The target is a DUF2188 domain-containing protein from Desulfovibrionaceae, and the sequence used here may be just one domain of it.

Target sequence: MAESVTESYKGQTIKLTPKDEKCSNWALTLLDSEGNEWQHVPMAGDTKEAALERGRQMIDHEEARTK

Starting nanobody (VHH): QVQLQESGGGLVMTGGSLRLSCAVSGRTDSLDSMAWFRQAPGKEREFVSGMTLSDDSTYSADSVKDRFTISRDKTKNTVYLQMNSLKPEDTAVYYCAADDFPLNIILVTPNWYDYWGQGTQVTVSS

Modelled complex:
């Protein structure tokens, strides 16, 4: 059974959703501090850990460029 | 330092085909991903199709995935969008976009991309 995963990171939420029952890839959704979606990556990684790390990198990158 | 220029747009009848080109110049070796977006009058820019440049993985929006194909020619630094079975609702200005942050993923959100072309008009008539 594939399950969605969430992590709080720097006041935002990283939500990972498996693309199939075998979790062969993970979709990534980033929610800001108000709960609004601002990014979606349909195929963010072939492991939960890789997709999660990409979510962290995206948040760090956006922080650096949006100030 | 990266310039994108679209071409290949035009007027086509419903059911027809077009191939758009996006010529890439400048520091092309720094790019991680490229995508096509489109914008119809009065609507927001929406994702059409994208690819990672490291392994040529592709992803297309559900509305076009059976009709549009993104590809590239590495020797010409050009990315293509092959559009088949065109419909009037495909009428829009089509933009190519590029990102240089090395995540090896395709983003569907236009505000992620820092480099944009000027756009090319595609009009599909009945």

The site spans strand residues W38, Q39, H40 and V41, loop residues K19, P42 and M43, and helical residues R54, Q57, M58, H61, E62 and R65. Numbering runs sequentially along each chain, without an antibody scheme. All structures and effects on binding come from computation, not experiment.

Every replacement is made in the nanobody, and each candidate is compared with the current lead. At first that is the starting design, which the modelling cannot place reliably on the target.

What does Y59D, in CDR2, do? Predicted binding is weaker. An aromatic ring gives way to a short acid, but neither version has a dependable pose, so no contact explains the drop.

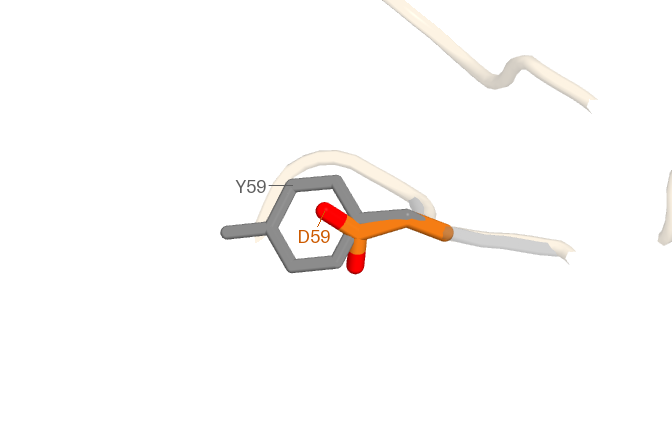
Y59D, with the old binder laid onto the new pose and no target residue near enough to draw; close-ups show old side chains in gray, new ones in orange and target residues in blue. The close-ups each come from a single predicted structure, whose polar contacts are dashed; only those that persist from model to model count as bonds in the text.

How does L103E, in CDR3, fare? It scores below the current lead. A hydrophobic side chain becomes charged and costlier to bury, though the pose is too uncertain to show whether that matters.

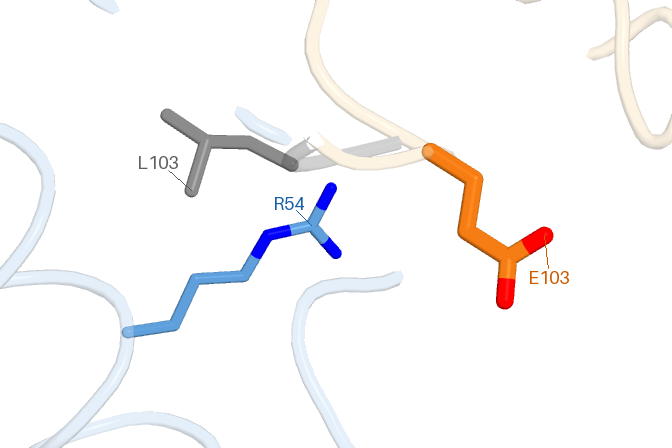
L103E with target R54, the old binder laid onto the new pose.

What about I106M with D114N, both in CDR3? The pair is predicted to bind worse. One replacement adds flexibility and the other removes a negative charge, and their effects cannot be separated. The pose remains unresolved.

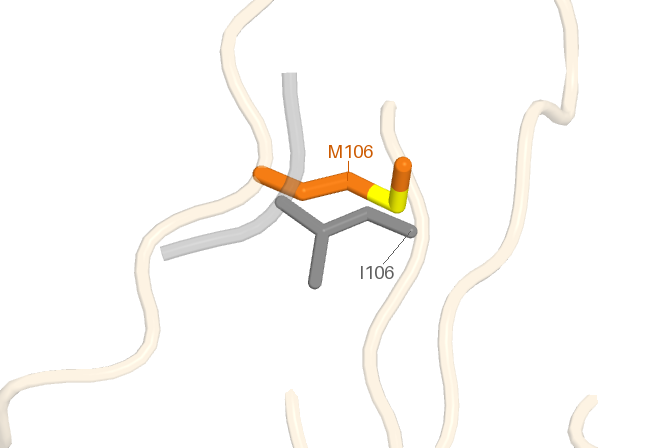
I106M, with no target residue close enough to draw.

What follows from L107G in CDR3? It is expected to reduce affinity. Glycine removes the side chain and loosens the backbone, but there are no trustworthy contacts to interpret.

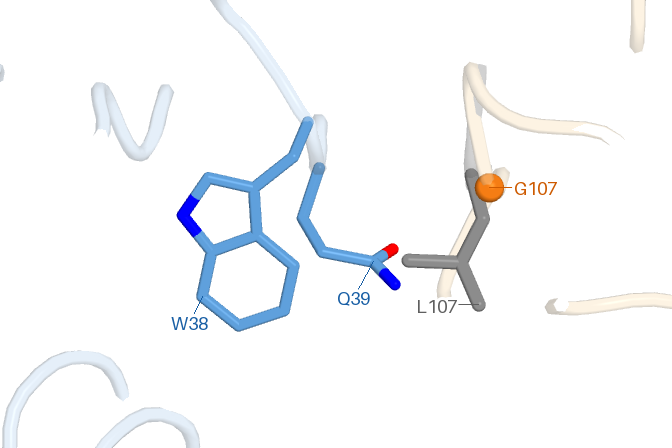
L107G with target W38 and Q39, the old binder laid onto the new pose.

How does I106L compare? This candidate scores below the lead. Leucine keeps the size and hydrophobicity of this CDR3 residue while moving its branch point, and the placement stays uncertain.

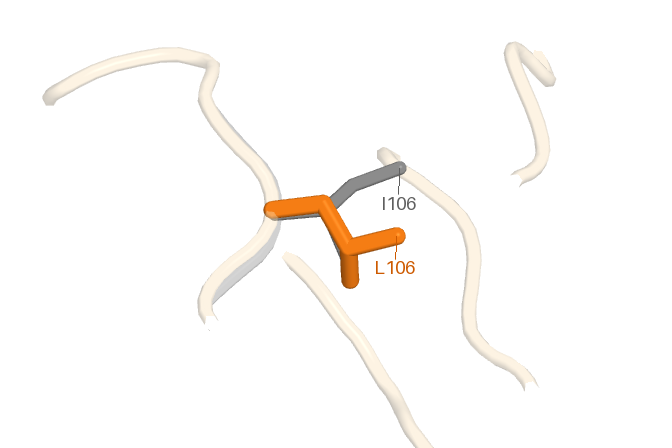
I106L, with no target residue within drawing range.

What is the effect of W112D in CDR3? Predicted binding weakens. Aspartate offers far less packing surface than tryptophan, although no reliable pose ties the result to a lost contact.

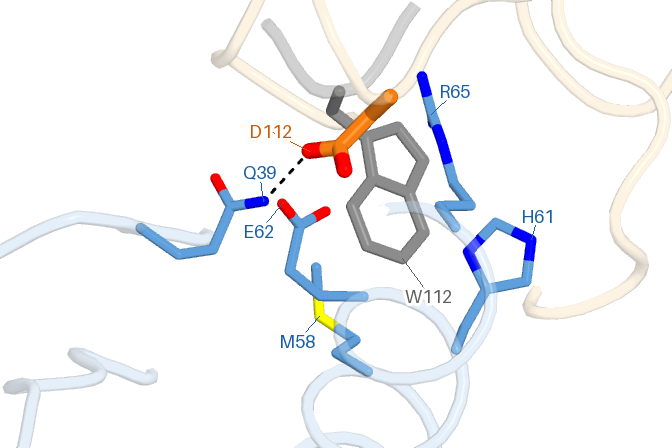
W112D with target Q39, M58, H61, E62 and R65.

And I106K? It is predicted to bind worse, with the pose still unsettled. Neither a positive charge nor the two hydrophobic alternatives have helped at this CDR3 position, for reasons the structures do not reveal.

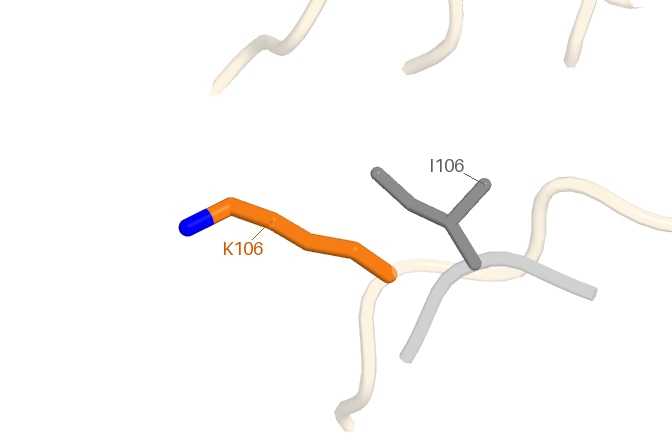
I106K, with no target residue near enough to show.

What happens with Y59I? It scores below the lead. Isoleucine, like aspartate, lacks the ring, so this CDR2 position may prefer an aromatic residue, but no firm pose supports that inference.

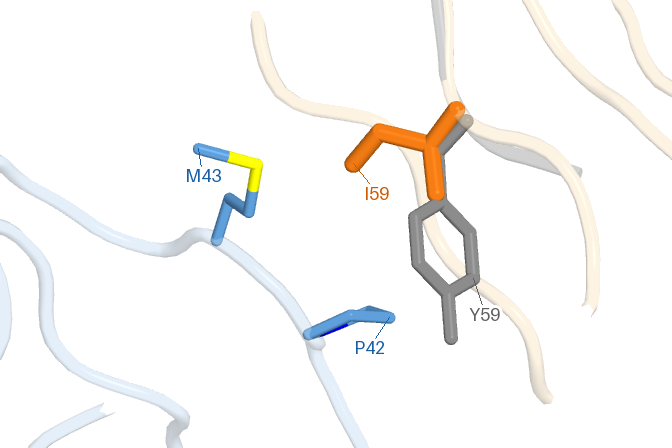
Y59I with target P42 and M43.

How do L103Y and Y113F perform together? They are expected to reduce affinity. CDR3 gains a ring at one position and loses a hydroxyl at the other. Neither can be singled out, and the binding arrangement remains unclear.

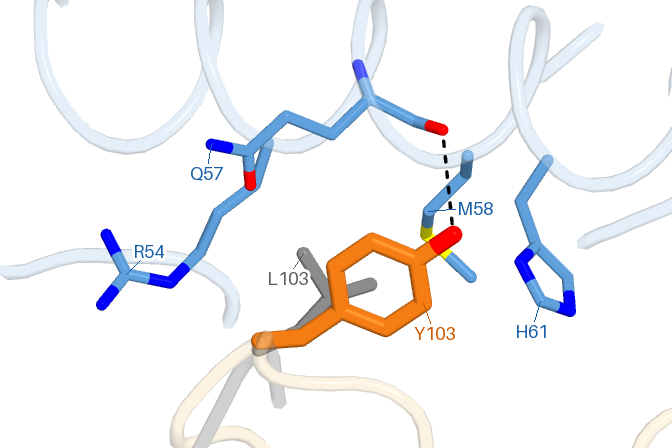
L103Y with target R54, Q57, M58 and H61.

What comes of N104E with D114W? Predicted binding is weaker. These CDR3 replacements add an acid at 104 and exchange another for a bulky ring at 114. Without a credible pose, the cause is unknown.

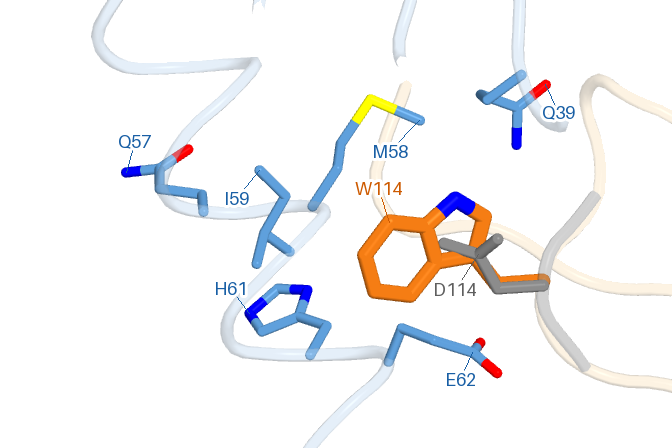
D114W with target Q39, Q57, M58, I59, H61 and E62, the old binder laid onto the new pose.

Where does F101L rank? It scores below the lead. This CDR3 residue stays hydrophobic but loses its flat aromatic face, and again no dependable contacts account for the result.

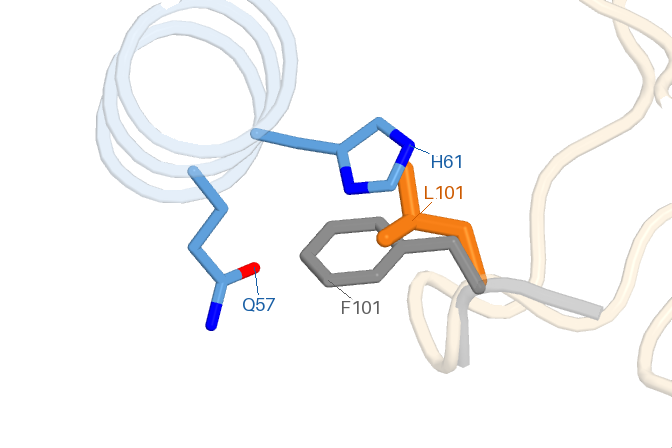
F101L with target Q57 and H61.

What do I105L and V108T do in CDR3? The candidate is predicted to bind better and becomes the current lead. Where there was no reliable pose, there is now a defined interface. The nanobody's L105 rests against target V41, A44 and R54, whose long side chain offers a nonpolar stretch. Its T108 packs against target H40 and P42 and forms hydrogen bonds with the H40 backbone, including one from its own backbone.

Threonine is shaped like valine but adds a hydroxyl, which plausibly suits an exposed strand edge, while leucine may fit the neighboring hydrophobic patch. Because the replacements arrive together, neither can take the credit alone.

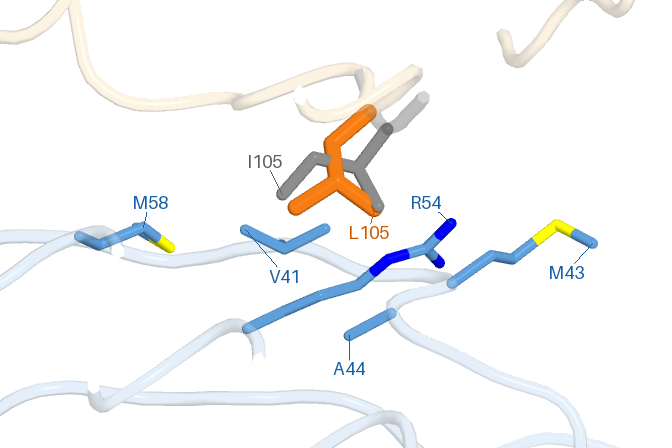
I105L with target V41, M43, A44, R54 and M58.

How does L107S affect this lead? Predicted binding is much stronger, and the replacement is carried forward. The CDR3 leucine lay against target Q39, V41 and M58, whereas serine hydrogen-bonds to Q39 and the H40 backbone. Nearby nanobody residues adjust too: N104 gains a backbone hydrogen bond to target R54, L105 reaches M58, and T109 trades its hydrogen bond with Q39 for one with the H40 backbone.

A small polar residue seems to let the loop settle along the strand, with L105 taking over the M58 contact. The earlier glycine result suggests that shrinking this side chain is not enough, although that was tested in a different background.

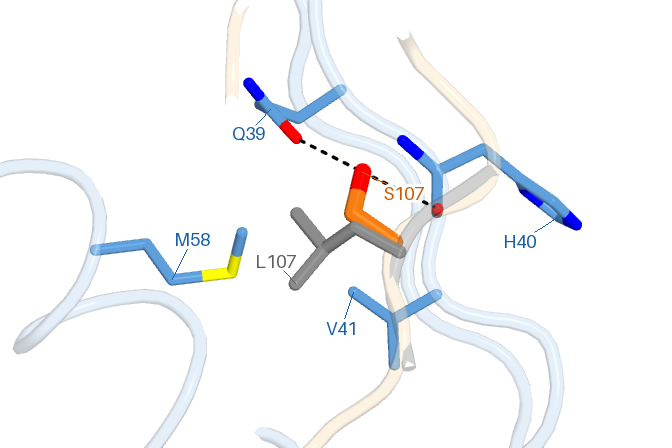
L107S with target Q39, H40, V41 and M58.

What does N111Y bring to CDR3? It is expected to enhance affinity, and this candidate becomes the lead. Asparagine made a hydrogen bond to target Q39. Tyrosine gives that up, but packs against target W38 and E62 and hydrogen-bonds to E62 and R65. Its ring and polar tip probably suit a spot where an aromatic strand residue lies near charged helix residues.

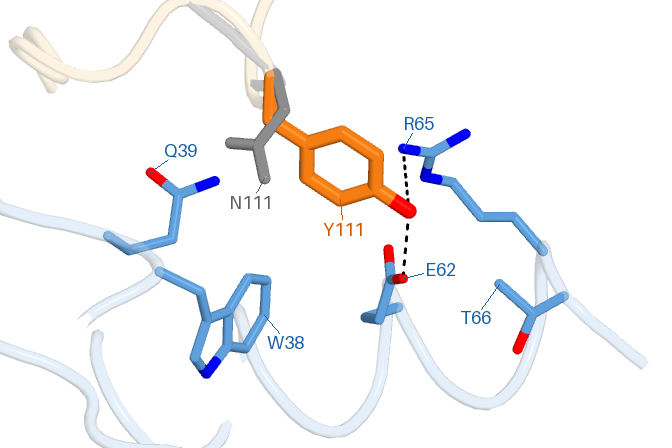
N111Y with target W38, Q39, E62, R65 and T66.

What is the result of L105W? The candidate is predicted to bind far worse, so leucine stays. Tryptophan keeps this CDR3 position's contacts with target V41, R54 and M58 and adds L28 and A44, but the nanobody's N104 loses its backbone hydrogen bond to R54. The large ring may push the loop out of its preferred position. Touching more of the target does not necessarily mean fitting it better.

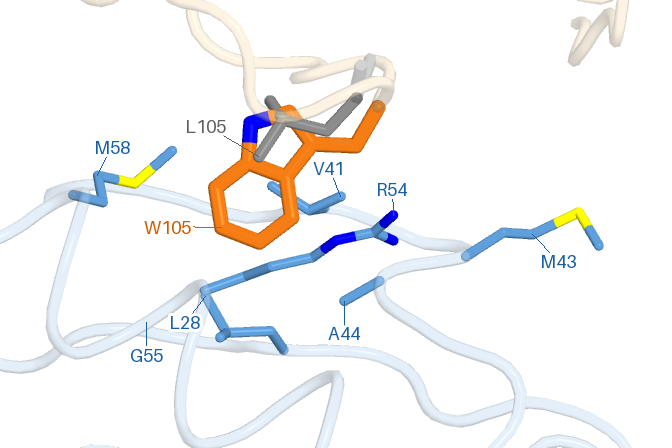
L105W with target L28, V41, M43, A44, R54, G55 and M58.

How does F101W compare? It scores below the lead and is not kept. Both rings at this CDR3 position lie against target H61, so the contacts do not explain the difference. With leucine also scoring lower earlier, phenylalanine may simply have the most suitable size and shape of the three.

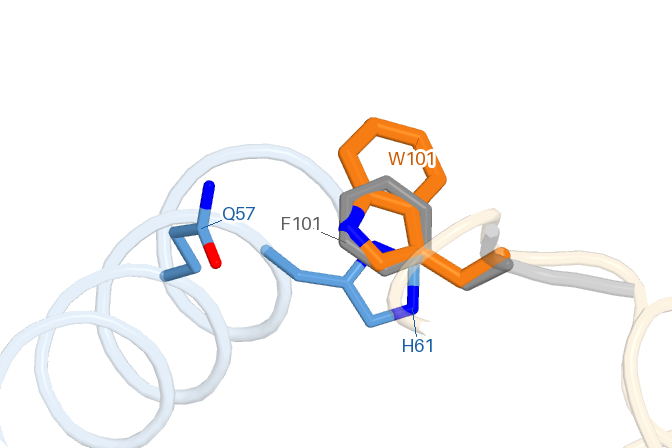
F101W with target Q57 and H61.

What about L103G together with L105I? Predicted binding is weaker, and the lead is unchanged. Glycine at CDR3 position 103 keeps the backbone hydrogen bond to target R54 but loses leucine's packing against Q57 and M58, although the nanobody's F101 now touches Q57. Isoleucine at 105 meets the same V41, R54 and M58 as leucine, while N104 again loses its bond to R54. Lost packing, a looser backbone or altered branching could each contribute, and this pair cannot distinguish them.

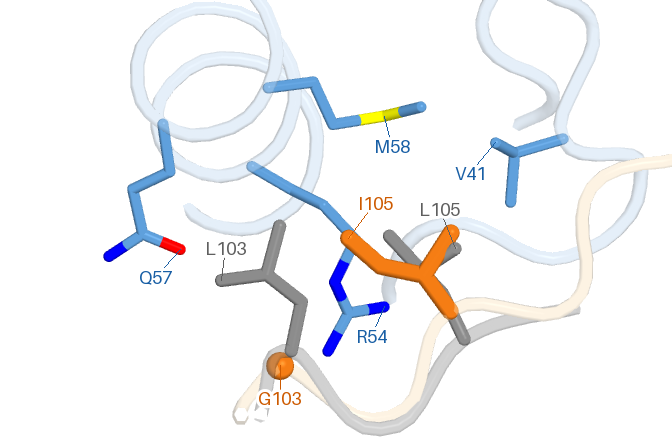
L103G and L105I with target V41, R54, Q57 and M58.

The best design overall carries I105L, V108T, L107S and N111Y. It scores far above the starting nanobody and has a confidently predicted interface.

Final sequence: QVQLQESGGGLVMTGGSLRLSCAVSGRTDSLDSMAWFRQAPGKEREFVSGMTLSDDSTYSADSVKDRFTISRDKTKNTVYLQMNSLKPEDTAVYYCAADDFPLNLISTTPYWYDYWGQGTQVTVSS

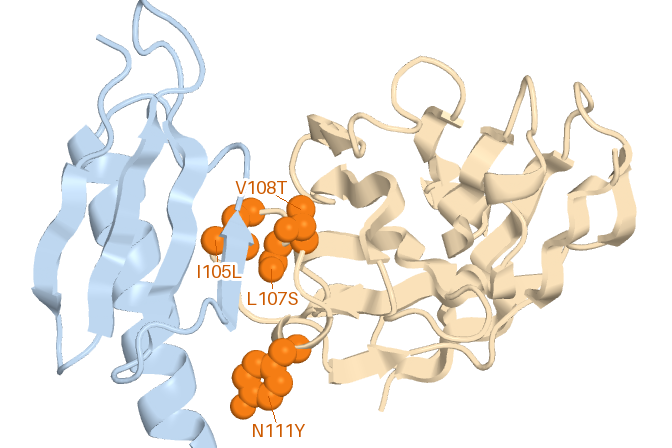
The final complex, with the target in pale blue, the binder in pale orange and the side chains that differ from the start as orange spheres.

For this target, the predictions favor a CDR3 that lays small polar residues along the strand and larger ones against the helix. The nanobody's S107, T108 and T109 all hydrogen-bond to the target's H40 backbone, with S107 also bonding to Q39. Position 105 favors leucine against target V41, R54 and M58, beside the backbone bonds from L103 and N104 to R54. Position 111 favors tyrosine, which can both pack against W38 and bond to E62 and R65.

Several original nanobody residues complete the modelled interface and appear worth keeping. L103 covers target Q57 and M58, F101 meets H61, W112 lies against Q39, M58 and H61, and D114 forms a salt bridge with R65. In CDR2, Y59 rests on target P42 and M43.

The predictions argue against tryptophan at 105 above all, and also against tryptophan at 101, leucine at 107 and changes that cost the bond between N104 and target R54. More tentatively, since those candidates had no reliable pose, they disfavor acids at 59, 103 and 112.